# Substitutions in a minibinder against a putative aconitase subunit

The target is a subunit of a putative aconitase from Thermogladius, or possibly one domain of that subunit.

Target sequence: MRERVRVLVDGDCRAPLRVYNDYISFFGEVDPAAGTLRSVGEQIAGVALAFRGGRGSTVGSYVIYALKYYGREPSCMLVEEPEPIIITGCIMADIPLFQVRKGFLEEVGSKRAVLVHEKGRDYIELHFE

Starting minibinder: NKEKQILLKQILDQLAKLFGKVAKKIKASPGEKKELLKVMLKKVKKVFPEEYEIYEKEVIENN

Structure prediction before any mutation:
Amino acid sequence: MRERVRVLVDGDCRAPLRVYNDYISFFGEVDPAAGTLRSVGEQIAGVALAFRGGRGSTVGSYVIYALKYYGREPSCMLVEEPEPIIITGCIMADIPLFQVRKGFLEEVGSKRAVLVHEKGRDYIELHFE
Amino acid sequence: NKEKQILLKQILDQLAKLFGKVAKKIKASPGEKKELLKVMLKKVKKVFPEEYEIYEKEVIENN
């Protein structure tokens, strides 16, 4: 399945898709040294992390930067509602970031997929398992 | 376009906060601060090349 995206920070991504259908406060919910999203106790290192958008403290950009520093960053991020905290963090951490259409998270839901994106394309590919 | 220009200005405001936090954490010397800022701005310019050029012209004209 191909899904058109707005590329905010471009880069290759080939990783298992992880959908968190909510907003993420990176300062409040992410442990950058462990690479975990505390609210659900899940690893986000090396995944294609899909979520609604950022919320909370402007320190969130620093947490995203720290994820990269510790080598625990997602392979890329997909957001329905991008905003400057997430974008700045991804720019500084060299984490590919794509805006997906509203409703993408609900449509994909809990389906298992591998996300593929090649730099320069305006779409992602979802390979369902 | 105007939406991208507004977004760039918001990102640069956020970058200033990030820069301050990183520079303080590593106890950067003045020379290290200058190099860190240069690297951060280069990364923003890579993502928003046209908008950043417009922004630079505005800063120069206002100084």
């Amino acid at each position: 399945m191909r899904e058109r995206v707005r590329v905010l920070v471009d880069g290759d991504c080939r990783a298992p898709l992880r959908v968190y259908n909510d907003y993420i406060s990176f300062f409040g919910e992410v442990d950058p040294a462990a690479g975990t999203l505390r609210s659900v106790g899940e690893q986000i290192a090396g995944v294609a992390l899909a979520f609604r958008g950022g919320r909370g403290s402007t320190v969130g950009s620093y947490v995203i930067y720290a994820l990269k520093y510790y080598g625990r960053e997602p392979s890329c991020m997909l957001v329905e509602e991008p905003e400057p905290i997430i974008i700045t963090g991804c720019i500084m951490a060299d984490i590919p970031l794509f805006q997906v259409r509203k409703g993408f998270l609900e449509e994909v839901g809990s389906k298992r997929a591998v996300l593929v994106h090649e730099k320069g394309r305006d779409y992602i590919e979802l390979h369902f398992e | 376009n105007k939406e991208k220009q507004i977004l760039l200005k918001q990102i640069l405001d956020q970058l200033a906060k990030l820069f301050g936090k990183v520079a303080k954490k590593i106890k950067a010397s003045p020379g290290e601060k200058k190099e860190l800022l240069k690297v951060m701005l280069k990364k923003v310019k890579k993502v928003f090349p046209e908008e950043y050029e417009i922004y630079e012209k505005e800063v120069i004209e206002n100084n």

Every structure and binding outcome here comes from a computed prediction, and none has been measured.

## Glu3→Phe and Leu18→Ala

Problem: The starting minibinder is our template, the best design so far, from which each variant is made and against which it is judged. Do Glu3→Phe and Leu18→Ala, both in its first helix, impair binding?

Solution: Yes, predicted binding is severely impaired, and the variant has no reliable placement on the target. In the template, Glu3 makes no lasting contact, while Leu18 rests against the target's Tyr62 and Met92. Shrinking leucine to alanine probably empties that hydrophobic site, although the paired substitutions cannot be judged separately.

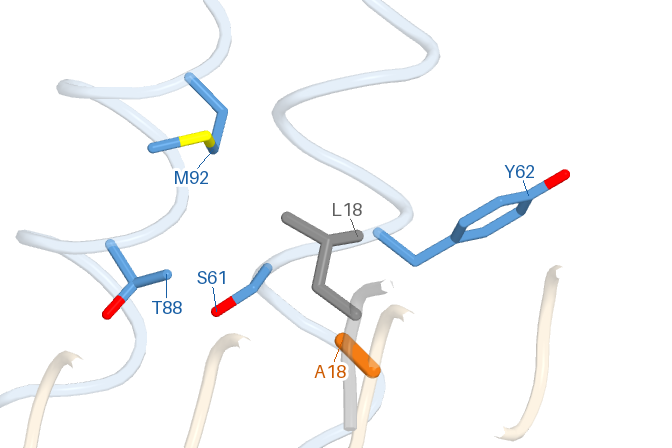
Leu18→Ala overlaid on the template's pose near target Ser61, Tyr62, Thr88 and Met92, with the old side chain gray, the new one orange and target residues blue. The close-ups each come from a single predicted structure, whose polar contacts are dashed; the discussion ignores those that don't recur across predictions.

## Ile11→Phe

Problem: Is binding gained or reduced with Ile11→Phe in the first helix?

Solution: Greatly reduced, in the prediction. The binder's Ile11 fits against the target's Pro84, Ile87 and Ile91, whereas phenylalanine leaves no trustworthy bound arrangement. Both residues are hydrophobic, so the likely difficulty is the size and rigidity of the ring.

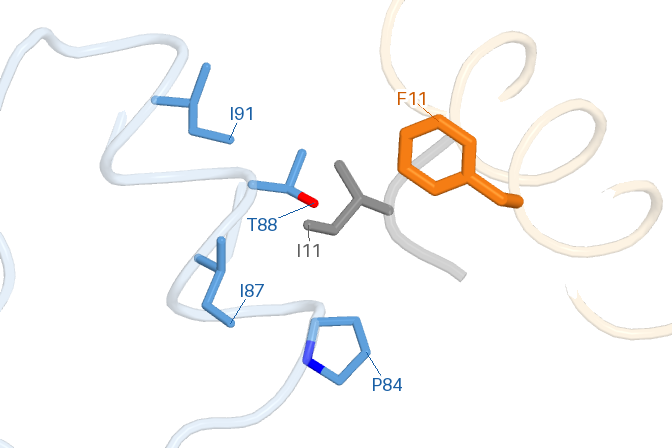
Ile11→Phe overlaid on the template's pose, with target Pro84, Ile87, Thr88 and Ile91.

## Leu18→Glu

Problem: Is the Leu18→Glu variant worth synthesizing if the goal is tighter binding?

Solution: No, it is predicted to bind far worse, and its position on the target becomes uncertain. This substitution alone replaces the leucine lying on the target's Tyr62 and Met92 with a charged group. Burying a carboxylate there would mean stripping away its water with little compensation, which suggests that the site needs a nonpolar side chain.

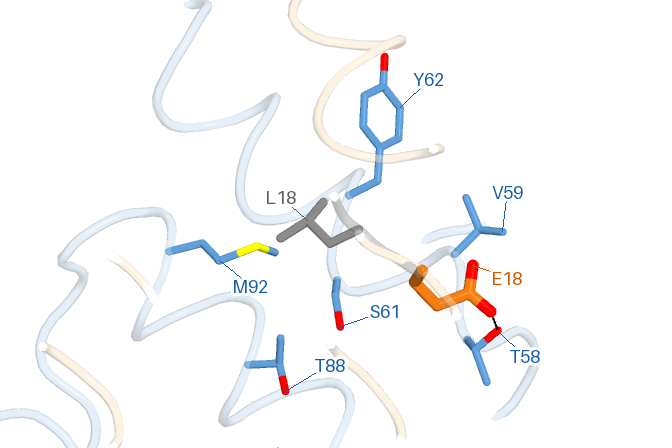
Leu18→Glu with target Thr58, Val59, Ser61, Tyr62, Thr88 and Met92.

## Gln14→Glu

Problem: Does Gln14→Glu, in the first helix, favour binding or disfavour it?

Solution: It favours predicted binding. The binder's Gln14 hydrogen-bonds to the target's Ser61 and the backbone of Thr58, and lies against Ser61, Ile85 and Thr88. Glutamate gives up those hydrogen bonds, keeps Ile85 and Thr88, and reaches Pro84. These contacts do not readily explain the gain, but they show that the original hydrogen bonds are dispensable. This variant becomes the template.

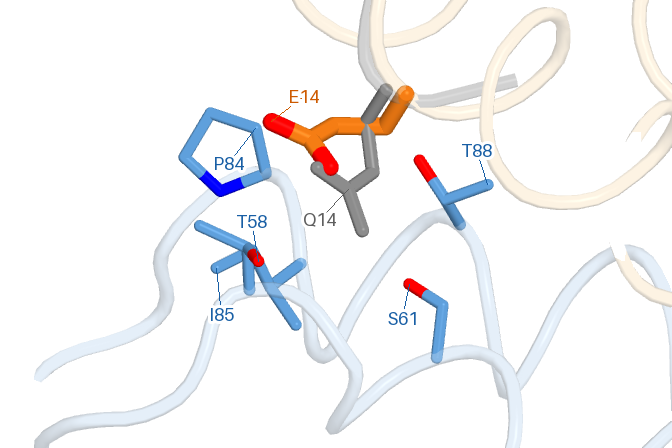
Gln14→Glu with target Thr58, Ser61, Pro84, Ile85 and Thr88.

## Leu18→Phe and Lys25→Glu

Problem: Up, down or flat: how do Leu18→Phe and Lys25→Glu, both in the first helix, affect binding?

Solution: Down, according to the prediction. Phe18 keeps leucine's contacts with the target's Ser61, Tyr62 and Met92 and adds Tyr65. Position 25 only grazes target Tyr62 with either charge.

Elsewhere, the binder's Val22 loses target Tyr65, and its Ile11 trades target Ile91 for Pro84. The larger ring may nudge the helix out of place, though the charge reversal could also contribute. The template is retained.

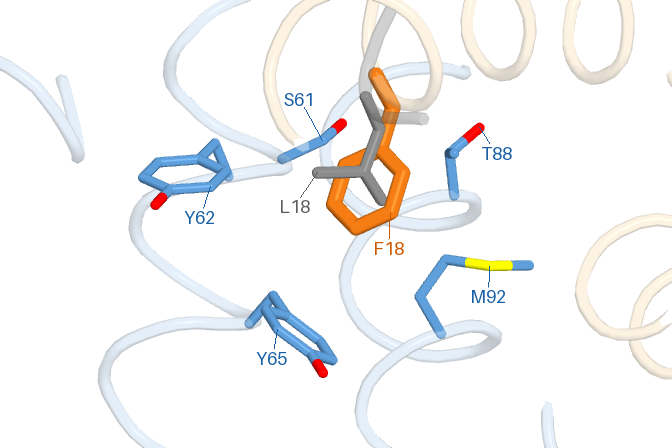
Leu18→Phe with target Ser61, Tyr62, Tyr65, Thr88 and Met92.

## Leu15→Phe and Met40→Arg

Problem: Do Leu15→Phe in the first helix and Met40→Arg in the second impair binding?

Solution: Yes, modelled binding is impaired. Both original residues touch the target's Met92, and both replacements also reach Ile91. Arg40 additionally lies against target Asp94 and hydrogen-bonds to the backbone of Ile91 and Met92.

Meanwhile, the binder's Leu7 and Ile11 shift from target Ile87 and Ile91, respectively, to Pro84. Binder Val22 loses target Tyr62, and binder Leu18 gains target Thr88. The added bulk seems to reseat the binder, so the new hydrogen bonds come at the expense of existing packing.

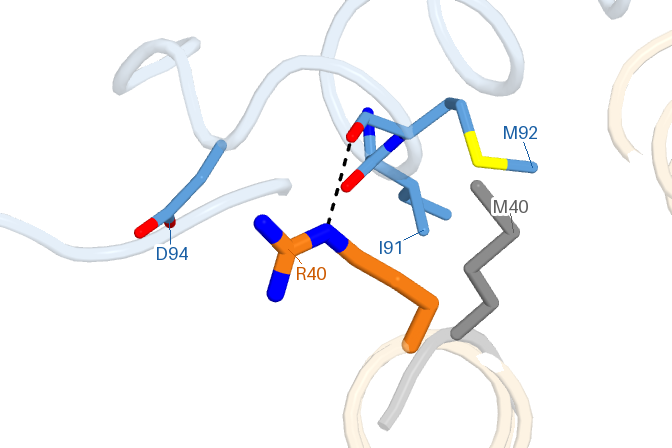
Met40→Arg with target Ile91, Met92 and Asp94, the template overlaid on the variant's pose.

## Glu14→Ala and Leu18→Gln

Problem: Is binding gained or reduced with Glu14→Ala and Leu18→Gln together?

Solution: Sharply reduced, as computed, with no dependable model of the complex. Alanine removes most of the side chain that meets the target's Pro84, Ile85 and Thr88. Glutamine puts a polar amide where leucine meets target Ser61, Tyr62 and Met92. Either could be responsible, though the result fits the idea that position 18 prefers leucine's shape and hydrophobicity.

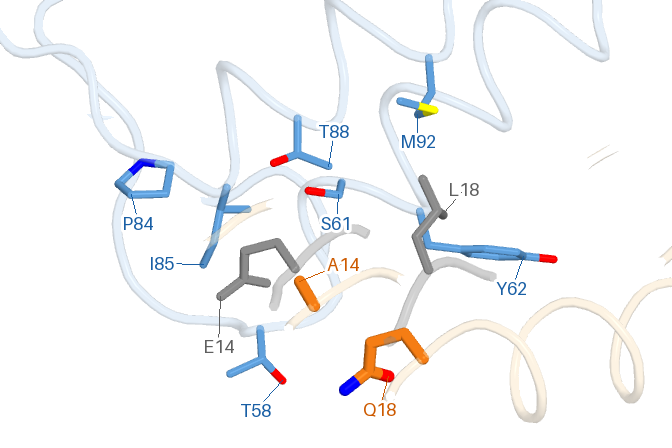
Leu18→Gln and Glu14→Ala overlaid on the template's pose, with target Thr58, Ser61, Tyr62, Pro84, Ile85, Thr88 and Met92.

## Leu7→Ile

Problem: Would the Leu7→Ile variant, altered near the start of the first helix, be worth making for tighter binding?

Solution: No, it is expected to bind much worse. Leu7 sits against the target's Ile87, but isoleucine only brushes Ile87 and Arg6. A new salt bridge between binder Glu3 and target Arg6 does not make up the loss. Isoleucine branches closer to the backbone than leucine, so it probably cannot present the same surface to the target.

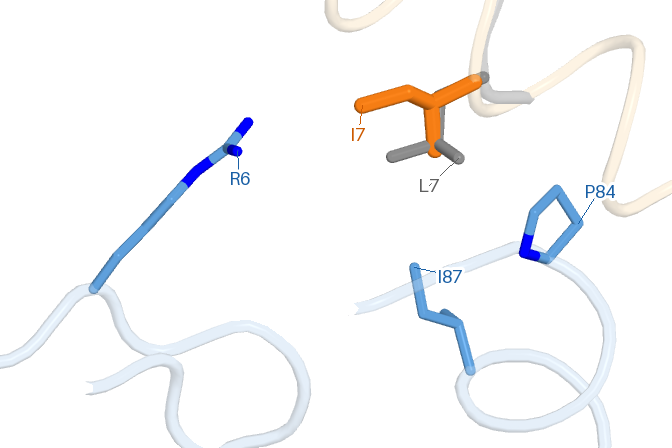
Leu7→Ile with target Arg6, Pro84 and Ile87.

## Lys9→Tyr and Ile11→Val

Problem: Do Lys9→Tyr and Ile11→Val, both in the first helix, favour binding or disfavour it?

Solution: They favour it, in the model. Position 9 has no persistent contact with the target before or after. Ile11 presses against the target's Ile87 and Ile91, while the smaller valine only skims Ile87, Thr88 and Ile91.

Less bulk may let the helix settle more comfortably, which would agree with the poor result for phenylalanine here. An indirect effect of Tyr9 is also possible, so neither substitution gets sole credit. Both join Glu14 in the new template.

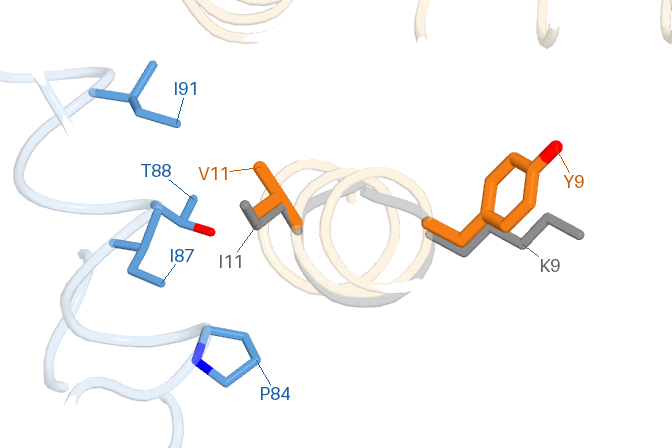
Ile11→Val, made together with Lys9→Tyr, with target Pro84, Ile87, Thr88 and Ile91.

## Gln10→Tyr

Problem: Does Gln10→Tyr, in the first helix, move binding up, move it down or leave it flat?

Solution: Predicted binding goes far down. Glutamine and tyrosine both lie against the target's Pro84, so the contacts do not explain the drop. Although aromatic rings often stack well on proline, that general tendency brings no benefit here.

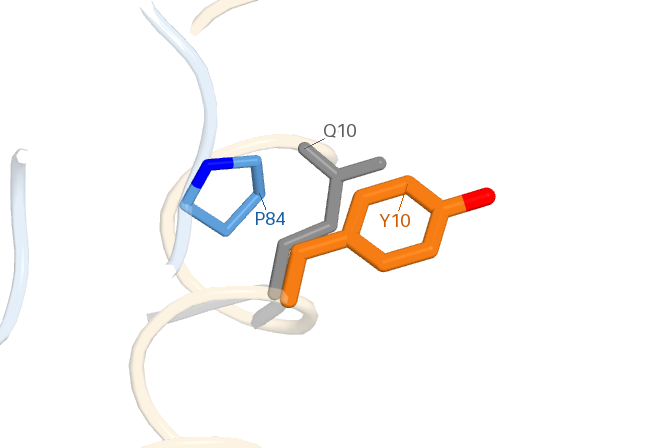
Gln10→Tyr with target Pro84.

## Glu14→Trp

Problem: Does Glu14→Trp impair binding of this binder to the target?

Solution: Yes, the predicted impairment is severe, and no convincing bound position emerges. The binder's Glu14 tucks against the target's Pro84, Ile85 and Thr88. That space accepts glutamine and glutamate, both slender and flexible, and is probably too confined for tryptophan's fused rings.

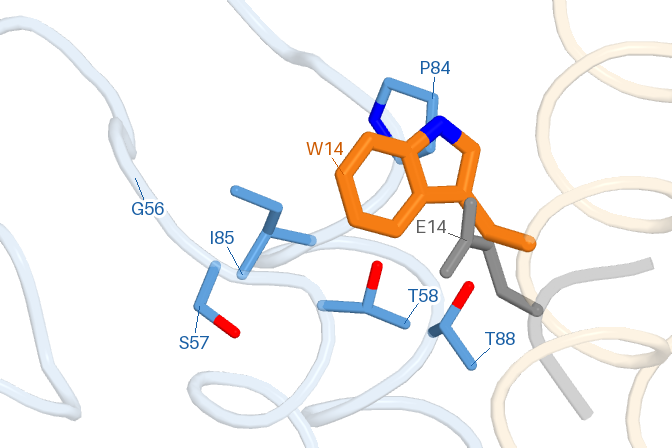
Glu14→Trp with target Gly56, Ser57, Thr58, Pro84, Ile85 and Thr88.

## Lys17→Ile and Lys46→Arg

Problem: Is binding gained or reduced with Lys17→Ile in the first helix and Lys46→Arg in the second?

Solution: Heavily reduced, by prediction. Position 17 makes only glancing contact with the target's Thr58 as either residue. Lys46 sits near the like-charged Lys119 of the target, whereas Arg46 forms a salt bridge with target Asp94. Exchanging a repulsion for an attraction looks helpful, so these contacts leave the loss unexplained.

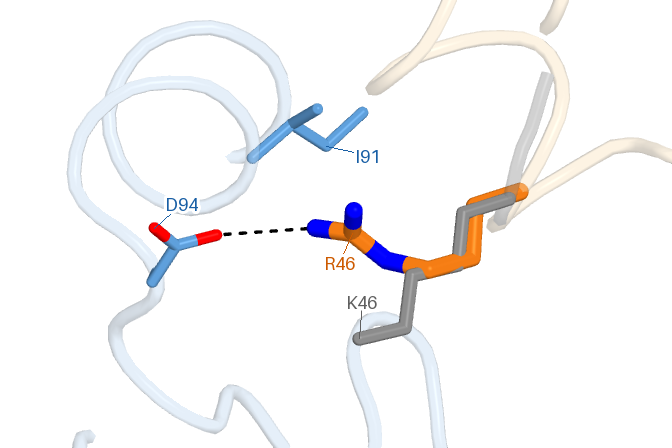
Lys46→Arg with target Ile91 and Asp94.

## Lys46→Arg and Tyr55→Trp

Problem: Is a variant combining Lys46→Arg with Tyr55→Trp, in the third helix, worth synthesizing for tighter binding?

Solution: No, it probably binds worse, as modelled. Arg46 again trades proximity to the target's Lys119 for a salt bridge with Asp94, and neither residue at position 55 stays in touch with the target. Both variants with this salt bridge fall behind the template. Each carries another substitution, however, so arginine itself is not shown to be the cause.

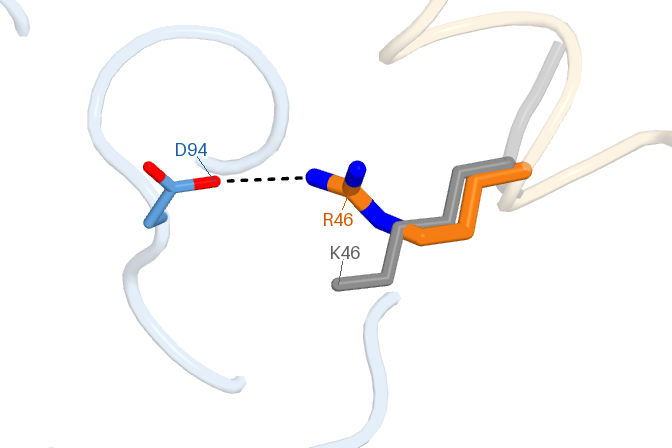
Lys46→Arg with target Asp94.

## Leu36→Phe

Problem: Does Leu36→Phe, in the second helix, favour binding or disfavour it?

Solution: It strongly disfavours computed binding. Leu36 hardly reaches the target's Tyr65, while phenylalanine settles against both Tyr65 and Met92. The binder's Lys43 also gains a hydrogen bond to the backbone of target Met92. The added contacts do not account for the decline, though the ring might crowd the binder's own helices.

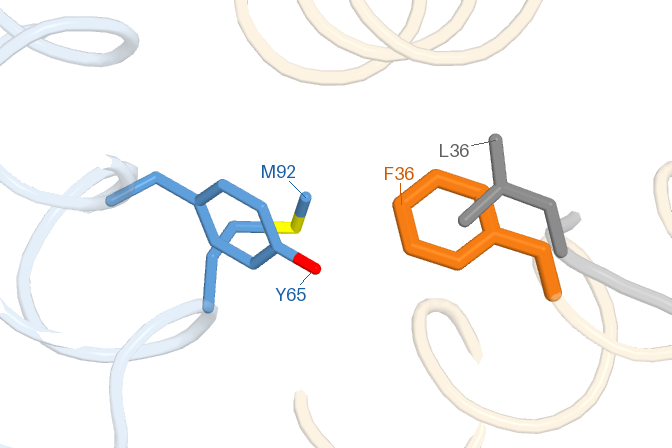
Leu36→Phe with target Tyr65 and Met92.

## Leu7→Gly and Glu14→His

Problem: Up, down or flat: what do Leu7→Gly and Glu14→His do to binding?

Solution: Steeply down, in the prediction, and the binder cannot be placed with any certainty. Glycine removes the side chain that covers the target's Ile87 and tends to destabilize helices. Histidine introduces a ring where glutamate meets target Pro84, Ile85 and Thr88. Both are plausible causes, given the earlier sensitivity of these positions.

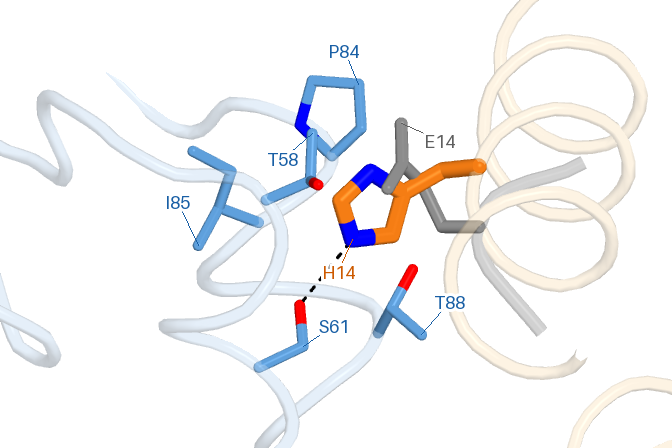
Glu14→His with target Thr58, Ser61, Pro84, Ile85 and Thr88.

## Val22→Met

Problem: Does Val22→Met, in the first helix, impair binding?

Solution: Yes, predicted binding is badly impaired. The binder's Val22 nestles against the target's Tyr62 and Tyr65, but methionine keeps only Tyr65. A compact, branched side chain appears to span the two rings better than a long, flexible one.

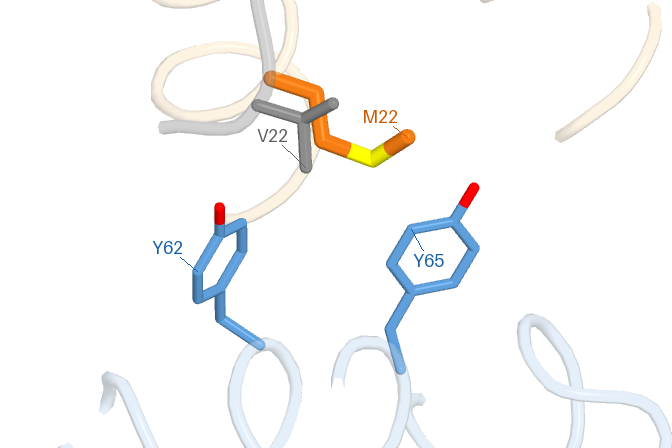
Val22→Met with target Tyr62 and Tyr65.

## The resulting design and the target's preferences

The best design carries Lys9→Tyr, Ile11→Val and Gln14→Glu. It is predicted to bind far better than the starting minibinder, and its interface is modelled with confidence.

Final sequence: NKEKQILLYQVLDELAKLFGKVAKKIKASPGEKKELLKVMLKKVKKVFPEEYEIYEKEVIENN

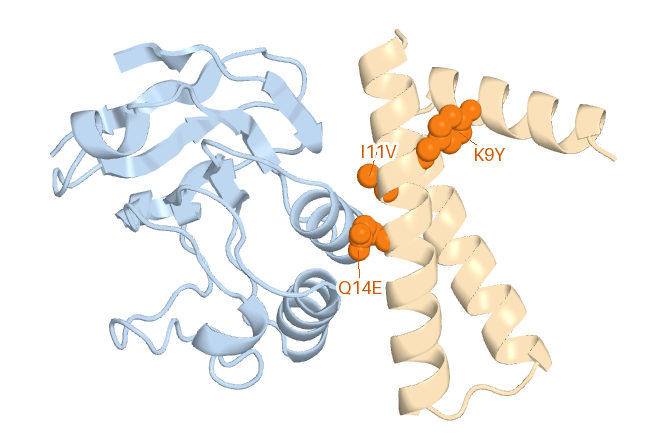
The whole final complex, with the target pale blue, the binder pale orange and the side chains that differ from the start shown as orange spheres.

The predictions favour modestly sized hydrophobic side chains along the binder's first helix: Leu7 on target Ile87, Leu15 on Met92, Leu18 on Ser61, Tyr62 and Met92, and Val22 on Tyr62 and Tyr65. They prefer glutamate at position 14, against target Pro84, Ile85 and Thr88, and glutamine over tyrosine at position 10, beside Pro84. Valine suits position 11, at least when accompanied by Tyr9.

In the second helix, binder Met40 and Lys43 rest on target Met92, Lys43 pairs with Asp94, and Val47 covers Ile91. In the first, binder Lys21 lies along target Val59 and Tyr62. Lys21, Lys43 and Val47 were never varied, so their ideal side chains remain unknown.

The predictions argue against aromatic rings at binder positions 10, 11, 14 and 36, polar or charged residues at 18, and even the conservative swaps to isoleucine at 7 or methionine at 22. They favour preserving the close fit of the first helix over adding bulk, hydrogen bonds or salt bridges around it.